A tyrosine on one of the target's loops lay at the middle of this site, where methionine, tyrosine, glutamate and phenylalanine side chains of the starting antibody converged. The target was a putative zinc ribbon domain-containing protein from Flavobacteriaceae, and the binder was an Fv.

Target sequence: METIRTSKFCQSCGMPMKKDPQHGGLNKDGTKSADYCSYCYVNGEFTFKGNAKEMQAFCKEKMIEQGSSKFLAWLFTRSIPWLSRWRTKGK

Starting design: VH: QVQLQESGPGLVKPSETLSLTCTVSGGSLGMAYYSWIRQPPGKGLEWIGYILGVGNTNYNPSLKSRVTISVDTSKKQFSLKLSSVTAADTAVYYCAREVFLLGLGISEIWGQGTMVTVSS VL: QSALTQPASVSGSPGQSITISCTGTSSDIGDDFGVSWYQQHPGKAPKFMIYDDDTRPSGVSNRFSGSKSGNTASLTISGLQAEDEADYYCSSYTEDYKKAFGGGTKLTVL

Backbone model:
């Protein structure tokens, strides 16, 4: 059987999935998520409960706390609302 | 600007439980690995375990029967309990946080460490 | 006993380059896991120097570089300075995503 397709980036926060030490978050059944990193997804639930705008603000804030300029924090977080977690809202 | 600070008793009697707290300032908990590492005097680093988020723990097999790592998000703290200690548990204990920052990569910071001596 | 093997000590003269090795099995350090490197001066907490085999975190001098080939990771320090005299540890996530440290390498600058 071929391996299950996995996203290159966490569809919640945007981190590269290959950089995740656990190689994916935990689904409720104990298997690894193909779409969400271990920082974001534990036992089938998201650790961050806000909307896309709030996730973007959270990541930007963390970058600024670590010394990034406001411009760079905006630049690297601007794609978050387009990740699939946030594009399926309203369902 | 994020800082970690270990706190707890510096002296613990044999057979009792070593209990330490790491306080995180300058950020919220969550979306990070929170680890405990120890270093006996004159020796190398030994990973004790981590907690990811609020409930996903992983422990060093040699210690796992005696170790509990927990988190209190409201106090921005995570804690180590190591039961049934002996003199072999005498070490400097460090807490550490590993987080992924978009565009910047992984950031890992350590507390300054606290010496815990196990002695009668 | 450490799952990751480092030499106990290395030495070099100011201005030279030195390399510290870190060797494990494929379950400890293979292609699936990134290696990190830490610098520790006496009495201080370890400092995060390299992650994911070859990536420097913000603020780390480009005199420090990492690489990995097979099951051996290497930390190379170029332009050696007296302040580089310290203990150096490698670390990796091993099988089952547990973390392991190497035994440490004492770098002496002569």
């Amino acid at each position: 059987m071929e391996t299950i397709r996995t996203s290159k980036f966490c569809q919640s926060c945007g981190m590269p999935m290959k950089k995740d030490p656990q190689h994916g978050g935990l689904n409720k059944d104990g298997t690894k998520s193909a779409d969400y990193c271990s920082y974001c997804y534990v036992n089938g639930e998201f650790t961050f409960k806000g909307n896309a705008k709030e996730m973007q603000a959270f990541c930007k804030e963390k970058m600024i706390e670590q010394g990034s300029s406001k411009f760079l924090a905006w630049l690297f977080t601007r794609s978050i609302p387009w990740l699939s977690r946030w594009r399926t809202k309203g369902k | 600007q994020v800082q970690l600070q270990e706190s707890g008793p510096g002296l613990v009697k044999p057979s009792e439980t070593l209990s330490l707290t790491c306080t995180v300032s300058g950020g919220s908990l969550g979306m990070a690995y929170y680890s405990w590492i120890r270093q006996p005097p004159g020796k190398g680093l030994e990973w004790i375990g981590y907690i990811l988020g609020v409930g996903n723990t992983n422990y060093n097999p040699s210690l796992k029967s005696r170790v509990t790592i927990s988190v209190d998000t409201s106090k921005k703290q995570f804690s180590l309990k190591l039961s049934s200690v002996t003199a072999a548990d005498t070490a400097v204990y460090y807490c550490a946080r590993e987080v992924f920052l978009l565009g910047l990569g992984i950031s890992e910071i350590w507390g300054q460490g606290t010496m815990v001596t196990v002695s009668s | 006993q450490s799952a990751l093997t480092q030499p106990a000590s290395v030495s070099g003269s100011p201005g030279q380059s030195i390399t510290i090795s870190c060797t494990g099995t494929s379950s400890d350090i293979g292609d699936d896991f990134g290696v990190s490197w830490y610098q520790q001066h006496p009495g201080k907490a370890p400092k995060f120097m390299i992650y994911d085999d070859d990536t420097r975190p913000s603020g780390v001098s480009n005199r420090f570089s990492g690489s990995k080939s097979g099951n051996t990771a290497s930390l190379t320090i170029s332009g050696l300075q007296a302040e580089d005299e310290a203990d150096y540890y490698c670390s990796s996530y091993t099988e089952d995503y547990k973390k392991a440290f190497g035994g440490g390498t004492k770098l002496t600058v002569l």

The structures and binding effects described here were all computed, and none was measured. HC and LC mark the antibody's heavy and light chains, each numbered sequentially, and residues without a chain label belong to the target. Each step was built on and compared with the reference, the best design up to that point.

## Step 1: HC Tyr33 and Phe100

HC Y33E with HC F100Y ranked worse than the starting design. HC Tyr33 had rested against Pro21, Gln22 and the central tyrosine, Tyr39, and hydrogen-bonded to Ser38, while HC Phe100 lay against Met15, Pro16 and Tyr39. The variant could not be placed reliably, but both replacements added polarity where rings had been packing, a plausible cost.

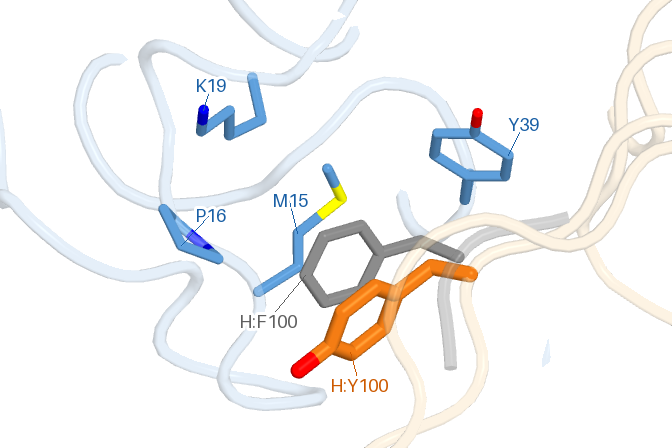
HC F100Y is overlaid on the earlier pose, with the old side chain gray, the new one orange, and target Met15, Pro16, Lys19 and Tyr39 blue. The close-ups each come from a single predicted structure, whose polar contacts are dashed; the text follows the consensus of the predictions, so the two can differ.

## Step 2: HC Leu101 and LC Asp52

Pairing HC L101R with LC D52M also ranked worse. HC Leu101 had leaned on Lys62 and Gln66, and LC Asp52 had formed a salt bridge with Lys19. No dependable pose emerged, though adding a positive charge near one lysine and removing the negative partner of another could both have been unfavorable.

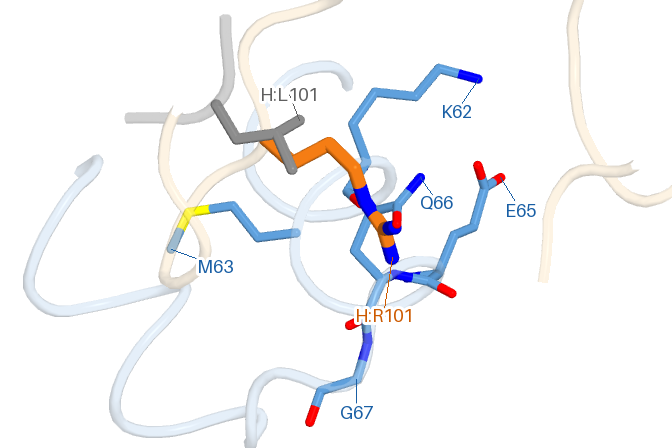
HC L101R is superimposed on the earlier pose near target Lys62, Met63, Glu65 and Gln66.

## Step 3: HC Phe100 and LC Asp52

The design carrying HC F100I and LC D52F ranked worse. It gave up the ring beside Met15, Pro16 and Tyr39, along with the carboxylate facing Lys19. Its binding geometry was uncertain, and the two effects could not be separated.

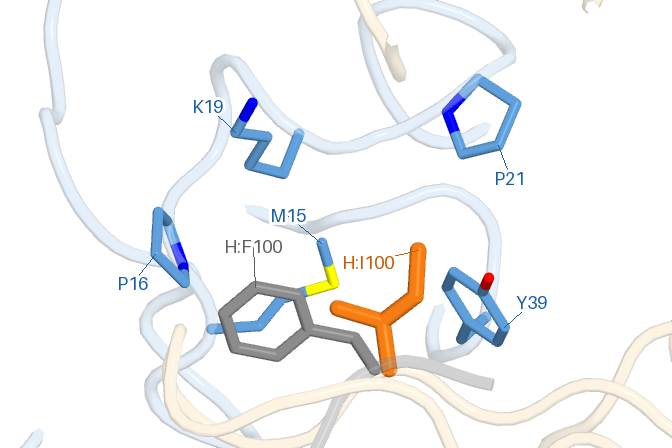
HC F100I is shown with target Met15, Pro16, Lys19, Pro21 and Tyr39.

## Step 4: HC Ala32 and LC Phe33

HC A32P and LC F33H together ranked worse, leaving the starting design as the reference. HC Ala32 had only grazed Tyr39, as LC Phe33 had His23. Such faint contacts did not explain the result, and the variant gave no trustworthy pose.

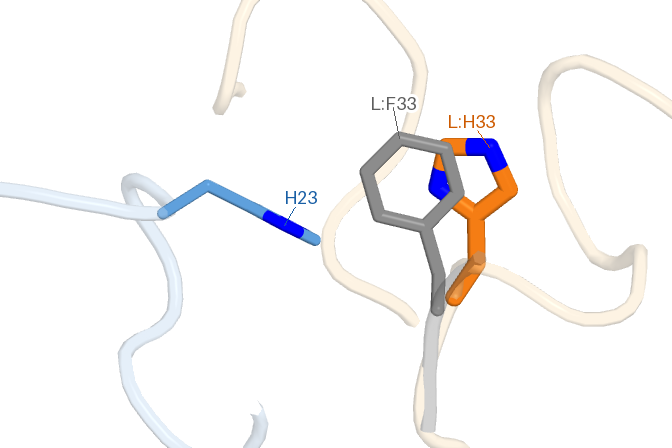
LC F33H is laid onto the earlier pose beside target His23.

## Step 5: HC Val99 and Leu102

With HC V99T and HC L102A, the design ranked far better and became the reference. HC Thr99 brushed Tyr39, as the valine had, and also Lys62. HC Leu102 had pressed against Gly14, Cys59, Thr77 and Ile80, whereas the alanine sat lightly among Cys13, Gly14, Met15, Cys59, Met63, Phe76 and Thr77.

Elsewhere, the HC Ser28 backbone gained a hydrogen bond to Glu65, HC Tyr33 gained one to the Ser38 backbone, and HC Phe100 traded Pro16 for Cys13. A smaller residue at the tip of CDR-H3 may have let the heavy chain seat better, although neither replacement was tested alone.

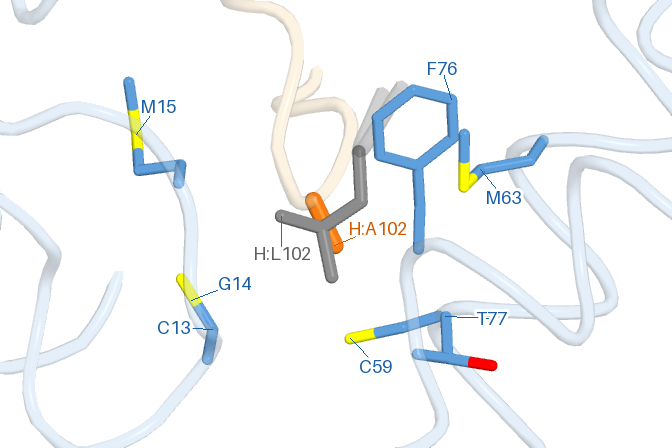
HC L102A is shown among target Cys13, Gly14, Met15, Cys59, Met63, Phe76 and Thr77.

## Step 6: Across the HC loops

The combination of HC Y33A, L52I, G103F and I106V ranked far worse than the new reference. HC Tyr33 had hydrogen-bonded to Gln22 and Ser38 and, with HC Leu52 and HC Ile106, had surrounded Tyr39. HC Gly103 had paired its backbone with that of Gly14. Losing the tyrosine's ring and hydroxyl was a likely cost, but there was no reliable model in which to check it.

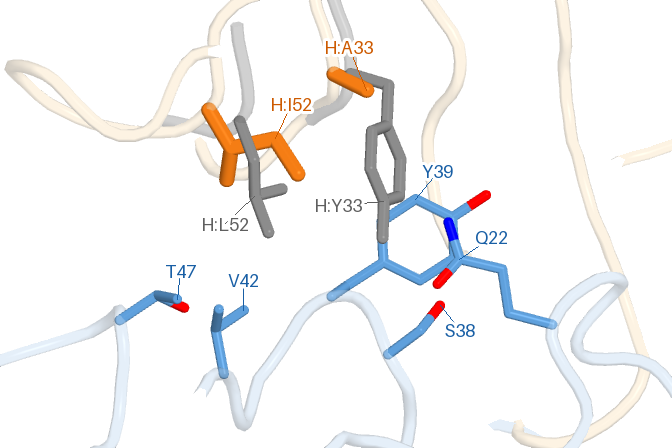
HC L52I and Y33A are overlaid on the earlier pose with target Gln22, Ser38, Tyr39, Val42 and Thr47.

## Step 7: HC Gly26 and Leu29

HC G26Q plus HC L29N ranked far worse. HC Gly26 had scarcely reached Glu65, and HC Leu29 had no lasting target contact, so the interface offered little explanation. The variant's pose was unresolved. A hydrophobic residue at this point in CDR-H1 often anchors the loop, and asparagine may have loosened it.

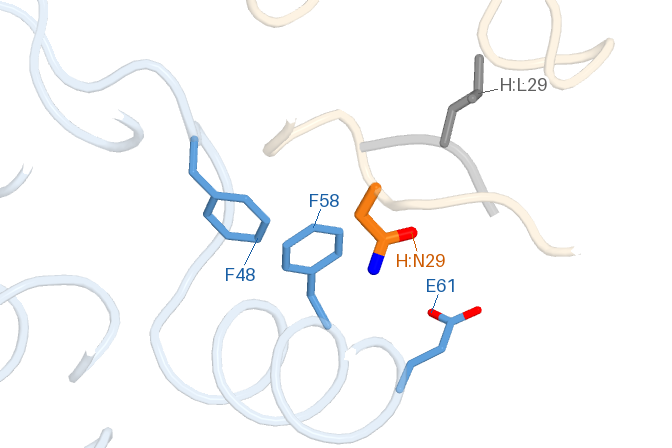
HC L29N is placed on the earlier pose with target Phe48, Phe58 and Glu61.

## Step 8: LC Phe33 and Asp54

Introducing LC F33Y and LC D54S made the design rank far worse. LC Phe33 had rested on Gln22, while the tyrosine lay against Pro21 and His23 and hydrogen-bonded to both, reaching Pro21 through its backbone. LC position 54 made no persistent contact in either form.

HC Leu52 picked up Val42, but HC Tyr33 lost its bond to the Ser38 backbone, HC Phe100 left Phe58, and the LC Asp31 backbone released His23. Satisfying the new hydroxyl may have shifted the complex at the expense of more useful contacts.

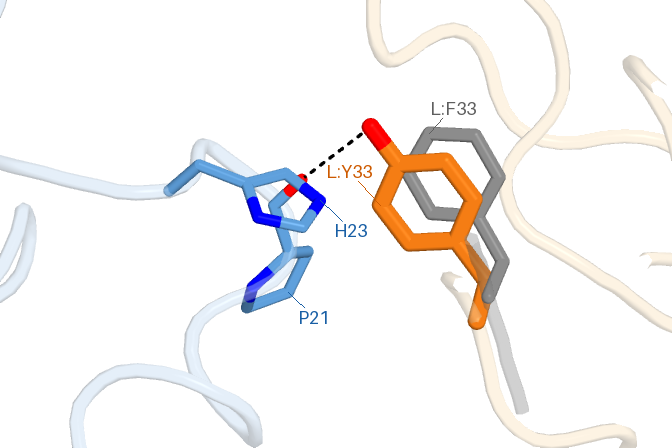
LC F33Y is shown with target Pro21 and His23, with the old binder laid onto the new pose.

## Step 9: CDR-H1 and CDR-H3

HC G30Y, Y33F, L101H and G103I, made together, ranked far worse. Phenylalanine lacked the hydroxyl that HC Tyr33 had offered to Gln22 and Ser38, and histidine put a polar ring where HC Leu101 had met Met63 and Gln66. The two glycines, near Phe58 and Gly14 respectively, both gained bulk. Without a credible pose, the cause stayed open.

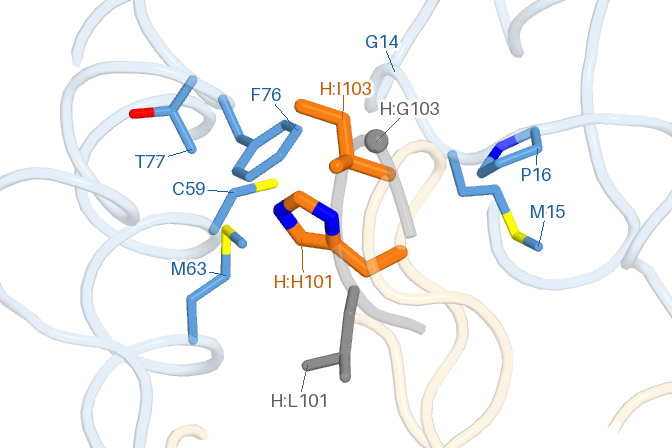
HC L101H and G103I are superimposed on the earlier pose near target Gly14, Met15, Cys59, Met63 and Phe76.

## Step 10: HC Ser28 and LC Tyr97

The pair HC S28D and LC Y97F ranked far worse. HC Ser28 had hydrogen-bonded to Glu61 and, through its backbone, to Lys62 and Glu65. LC Tyr97 had lain against Gln22 and Leu26. The new contacts could not be established, but repulsion between aspartate and the helix's glutamates was a reasonable suspicion.

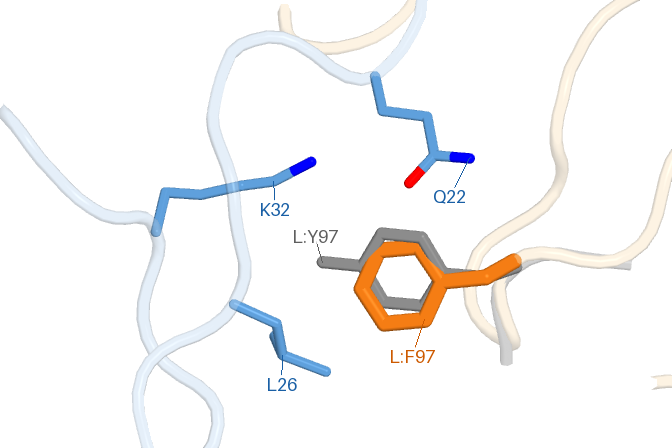
LC Y97F is overlaid on the earlier pose beside target Gln22, Leu26 and Lys32.

## Step 11: HC Gly30 and LC Phe33

Combining HC G30Y with LC F33L ranked far worse. A large ring replaced a glycine that had just skimmed Phe58, and the light chain lost the flat face it had presented to Gln22. Either might have mattered, and the variant found no well-defined placement.

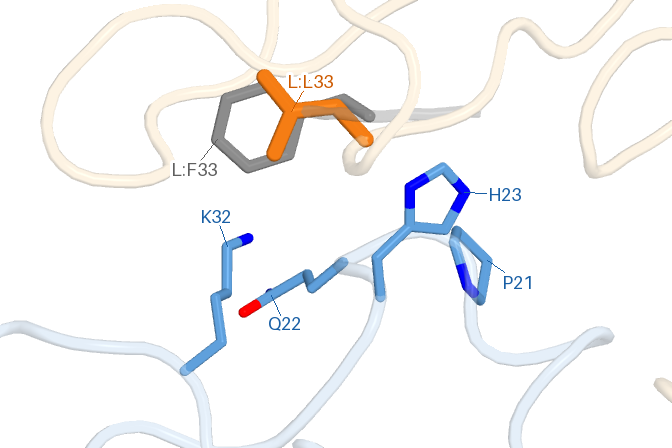
LC F33L is set on the earlier pose with target Pro21, Gln22, His23 and Lys32.

## Step 12: HC Phe100 and Gly103

HC F100P with HC G103F ranked better, and both were carried forward. Proline kept the old ring's contacts with Cys13, Met15 and Tyr39 while giving up Phe58 and Cys59. HC Phe103 preserved the backbone bond to Gly14 and added packing against Phe9, Gly14, Phe76 and Ile80, a nonpolar patch well suited to an aromatic ring.

HC Met31 also gained Cys13 and Tyr39, HC Leu101 lost Met63, and an HC Ser28 backbone bond moved from Glu65 to Glu61. Since HC G103F had also been part of step 6, its value either depended on the proline or had been masked by the other replacements there.

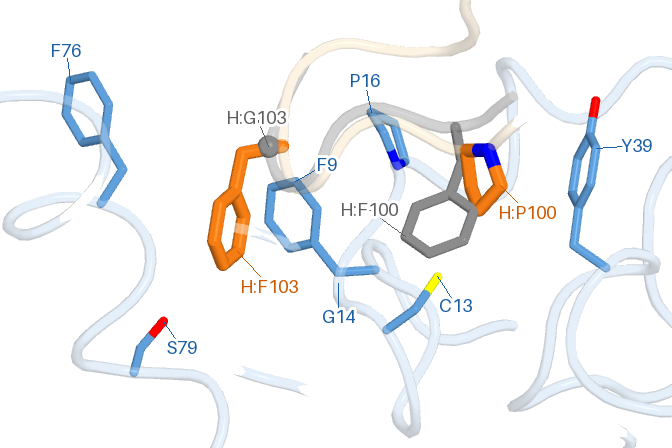
HC F100P and G103F are shown with target Phe9, Cys13, Gly14, Pro16, Tyr39, Phe76 and Ser79.

## Step 13: CDR-H2 and CDR-L1

A design with HC G53N, HC N56Y, LC I29V and LC D32T ranked better and took over as the reference. HC Asn53 hydrogen-bonded to the Thr47 backbone, where glycine had held no contact, and HC Tyr56 turned a glancing approach to Val42 into packing. HC Leu52 moved from Tyr39 to Val42, HC Val54 met Thr47, and HC Tyr33 settled against Ser38.

LC position 29 stayed off the interface, and LC Thr32 kept the backbone bonds to His23 and Lys32. The contacts therefore pointed toward CDR-H2, without isolating any one replacement.

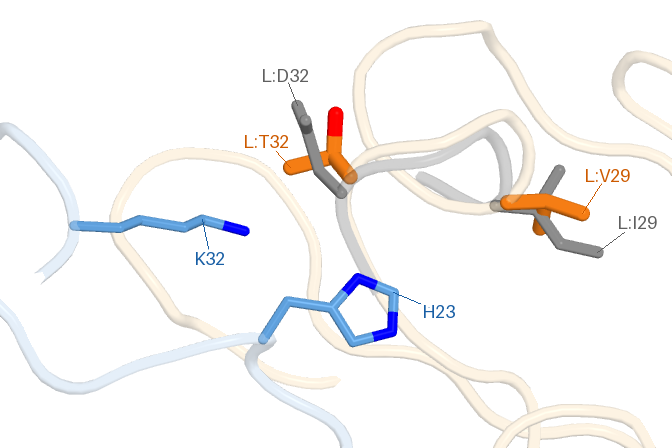
LC D32T and I29V are shown with target His23 and Lys32.

## Step 14: HC Tyr56 and LC Thr32

HC Y56S and LC T32V ranked about level with the reference and were not kept. Serine gave up Val42, and HC Phe103 slipped off Ile80, while valine retained the backbone bonds to His23 and Lys32. Unless opposing effects cancelled, neither replaced side chain was essential, which made sense for an LC position that bonded through its main chain.

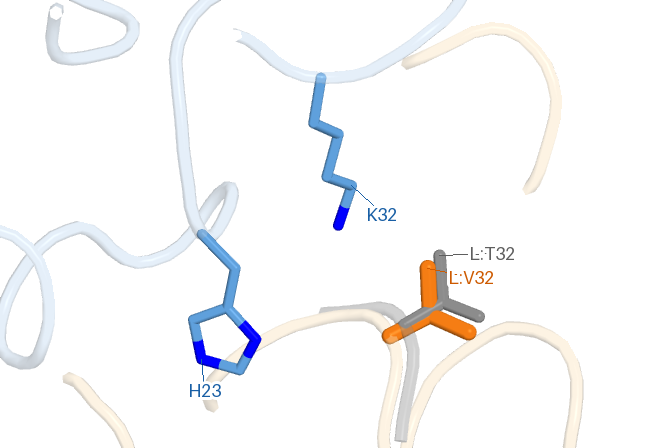
LC T32V is shown beside target His23 and Lys32.

## Step 15: HC Tyr50 and LC Tyr97

Making HC Y50F alongside LC Y97D ranked worse. HC position 50 went from no stable contact to a light touch on Gln22. LC Asp97 still met Gln22 and formed a salt bridge with Lys32, but lost the tyrosine's packing on Leu26.

The heavy chain gained some packing on Gln22, Lys62 and Met63, yet the hydrogen bonds from HC Ser107 to Gln66 and from the LC Thr32 backbone to Lys32 disappeared. Charged groups are costly to strip of water, and the new ion pair may not have repaid these losses.

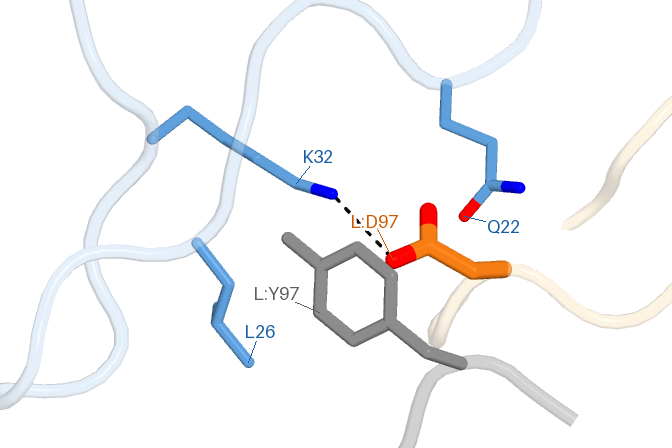
LC Y97D is shown with target Gln22, Leu26 and Lys32.

## Step 16: Around Tyr39 and Pro21

HC M31G, HC E98R, HC I106P and LC G34S together ranked far worse. HC Met31 had nestled among Cys13, Tyr39, Cys40, Phe48, Met55 and Phe58, a hydrophobic pocket that glycine could not fill. HC Arg98 lacked the glutamate's hydrogen bond to Tyr39, HC Pro106 lost the isoleucine's packing on Pro21 and Tyr39, and LC Ser34 lost the glycine's backbone bond to Pro21.

Despite a few gains elsewhere, contacts with Thr47, Ile80 and His23 also fell away. Thinning the center of the interface probably explained the drop.

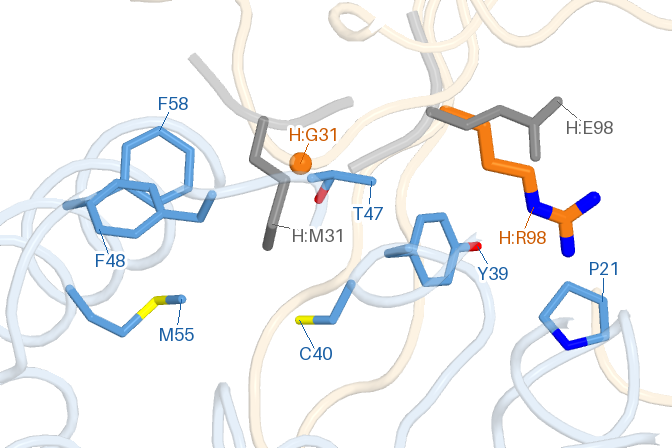
HC M31G and E98R are shown among target Pro21, Tyr39, Cys40, Phe48, Met55 and Phe58.

## Step 17: CDR-H1, CDR-H3 and CDR-L1

The variant with HC G30H, HC T99V, HC P100W and LC F33L ranked far worse. HC His30 added packing on Phe48 and Phe58, and HC Val99 grazed only Tyr39. HC Trp100 kept Met15 and Tyr39 but exchanged Cys13 for Pro16, and LC Leu33 merely brushed Gln22 and its neighbors.

Although HC Tyr56 and HC Leu104 gained contacts, HC Val2 left Glu65, HC Arg97 lost its salt bridge to that residue, and HC Leu101 left Lys62. The bulkier side chains may have displaced the heavy chain from this helix.

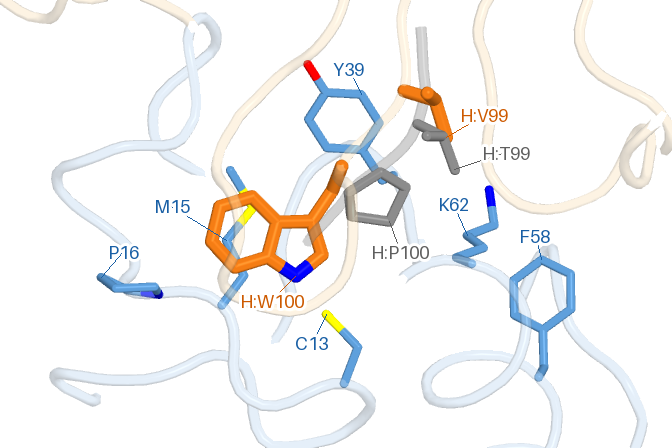
HC P100W and T99V are shown with target Cys13, Met15, Pro16, Tyr39, Phe58 and Lys62.

## What the predictions favored

The best design was the one from step 13, which ranked far better than the start and had a confidently predicted interface. It carried HC G53N, N56Y, V99T, F100P, L102A and G103F, with LC I29V and D32T.

Final design: VH: QVQLQESGPGLVKPSETLSLTCTVSGGSLGMAYYSWIRQPPGKGLEWIGYILNVGYTNYNPSLKSRVTISVDTSKKQFSLKLSSVTAADTAVYYCARETPLAFLGISEIWGQGTMVTVSS VL: QSALTQPASVSGSPGQSITISCTGTSSDVGDTFGVSWYQQHPGKAPKFMIYDDDTRPSGVSNRFSGSKSGNTASLTISGLQAEDEADYYCSSYTEDYKKAFGGGTKLTVL

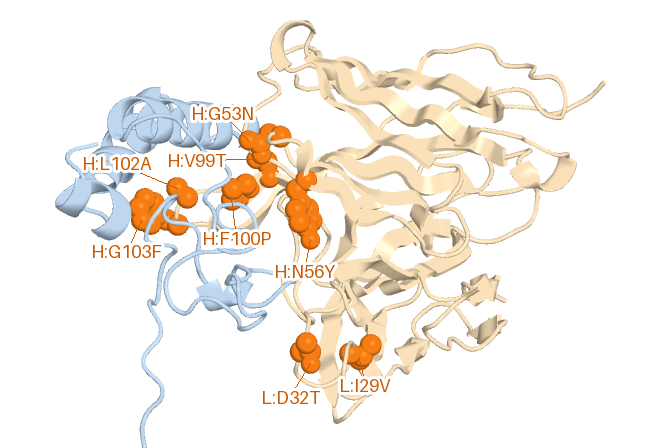
The final complex is shown with the target pale blue, the binder pale orange, and side chains that differ from the start as orange spheres.

Because replacements always came in groups, the preferences at single positions remained inferences. The predictions favored close enclosure of Tyr39, with a long hydrophobic side chain at HC 31, tyrosine at HC 33, a hydrogen-bonding glutamate at HC 98 and isoleucine at HC 106. In CDR-H3 they favored threonine at HC 99, compact proline and alanine at HC 100 and 102, leucine at HC 101, and an aromatic ring at HC 103 reaching Phe9, Phe76 and Ile80.

Around that core, they favored neutral hydrogen-bonding residues at HC 28 and 53, phenylalanine at LC 33 and tyrosine at LC 97 against Gln22, glycine at LC 34, and aspartate at LC 52 near Lys19. HC 56 and LC 32 appeared tolerant. The changes to avoid were those that recurred in or marked the worse-ranked designs: replacing HC Tyr33 or LC Phe33, emptying the HC Met31 pocket, placing like charges beside the helix bearing Glu61 and Lys62, and gaining a local contact at the expense of established hydrogen bonds.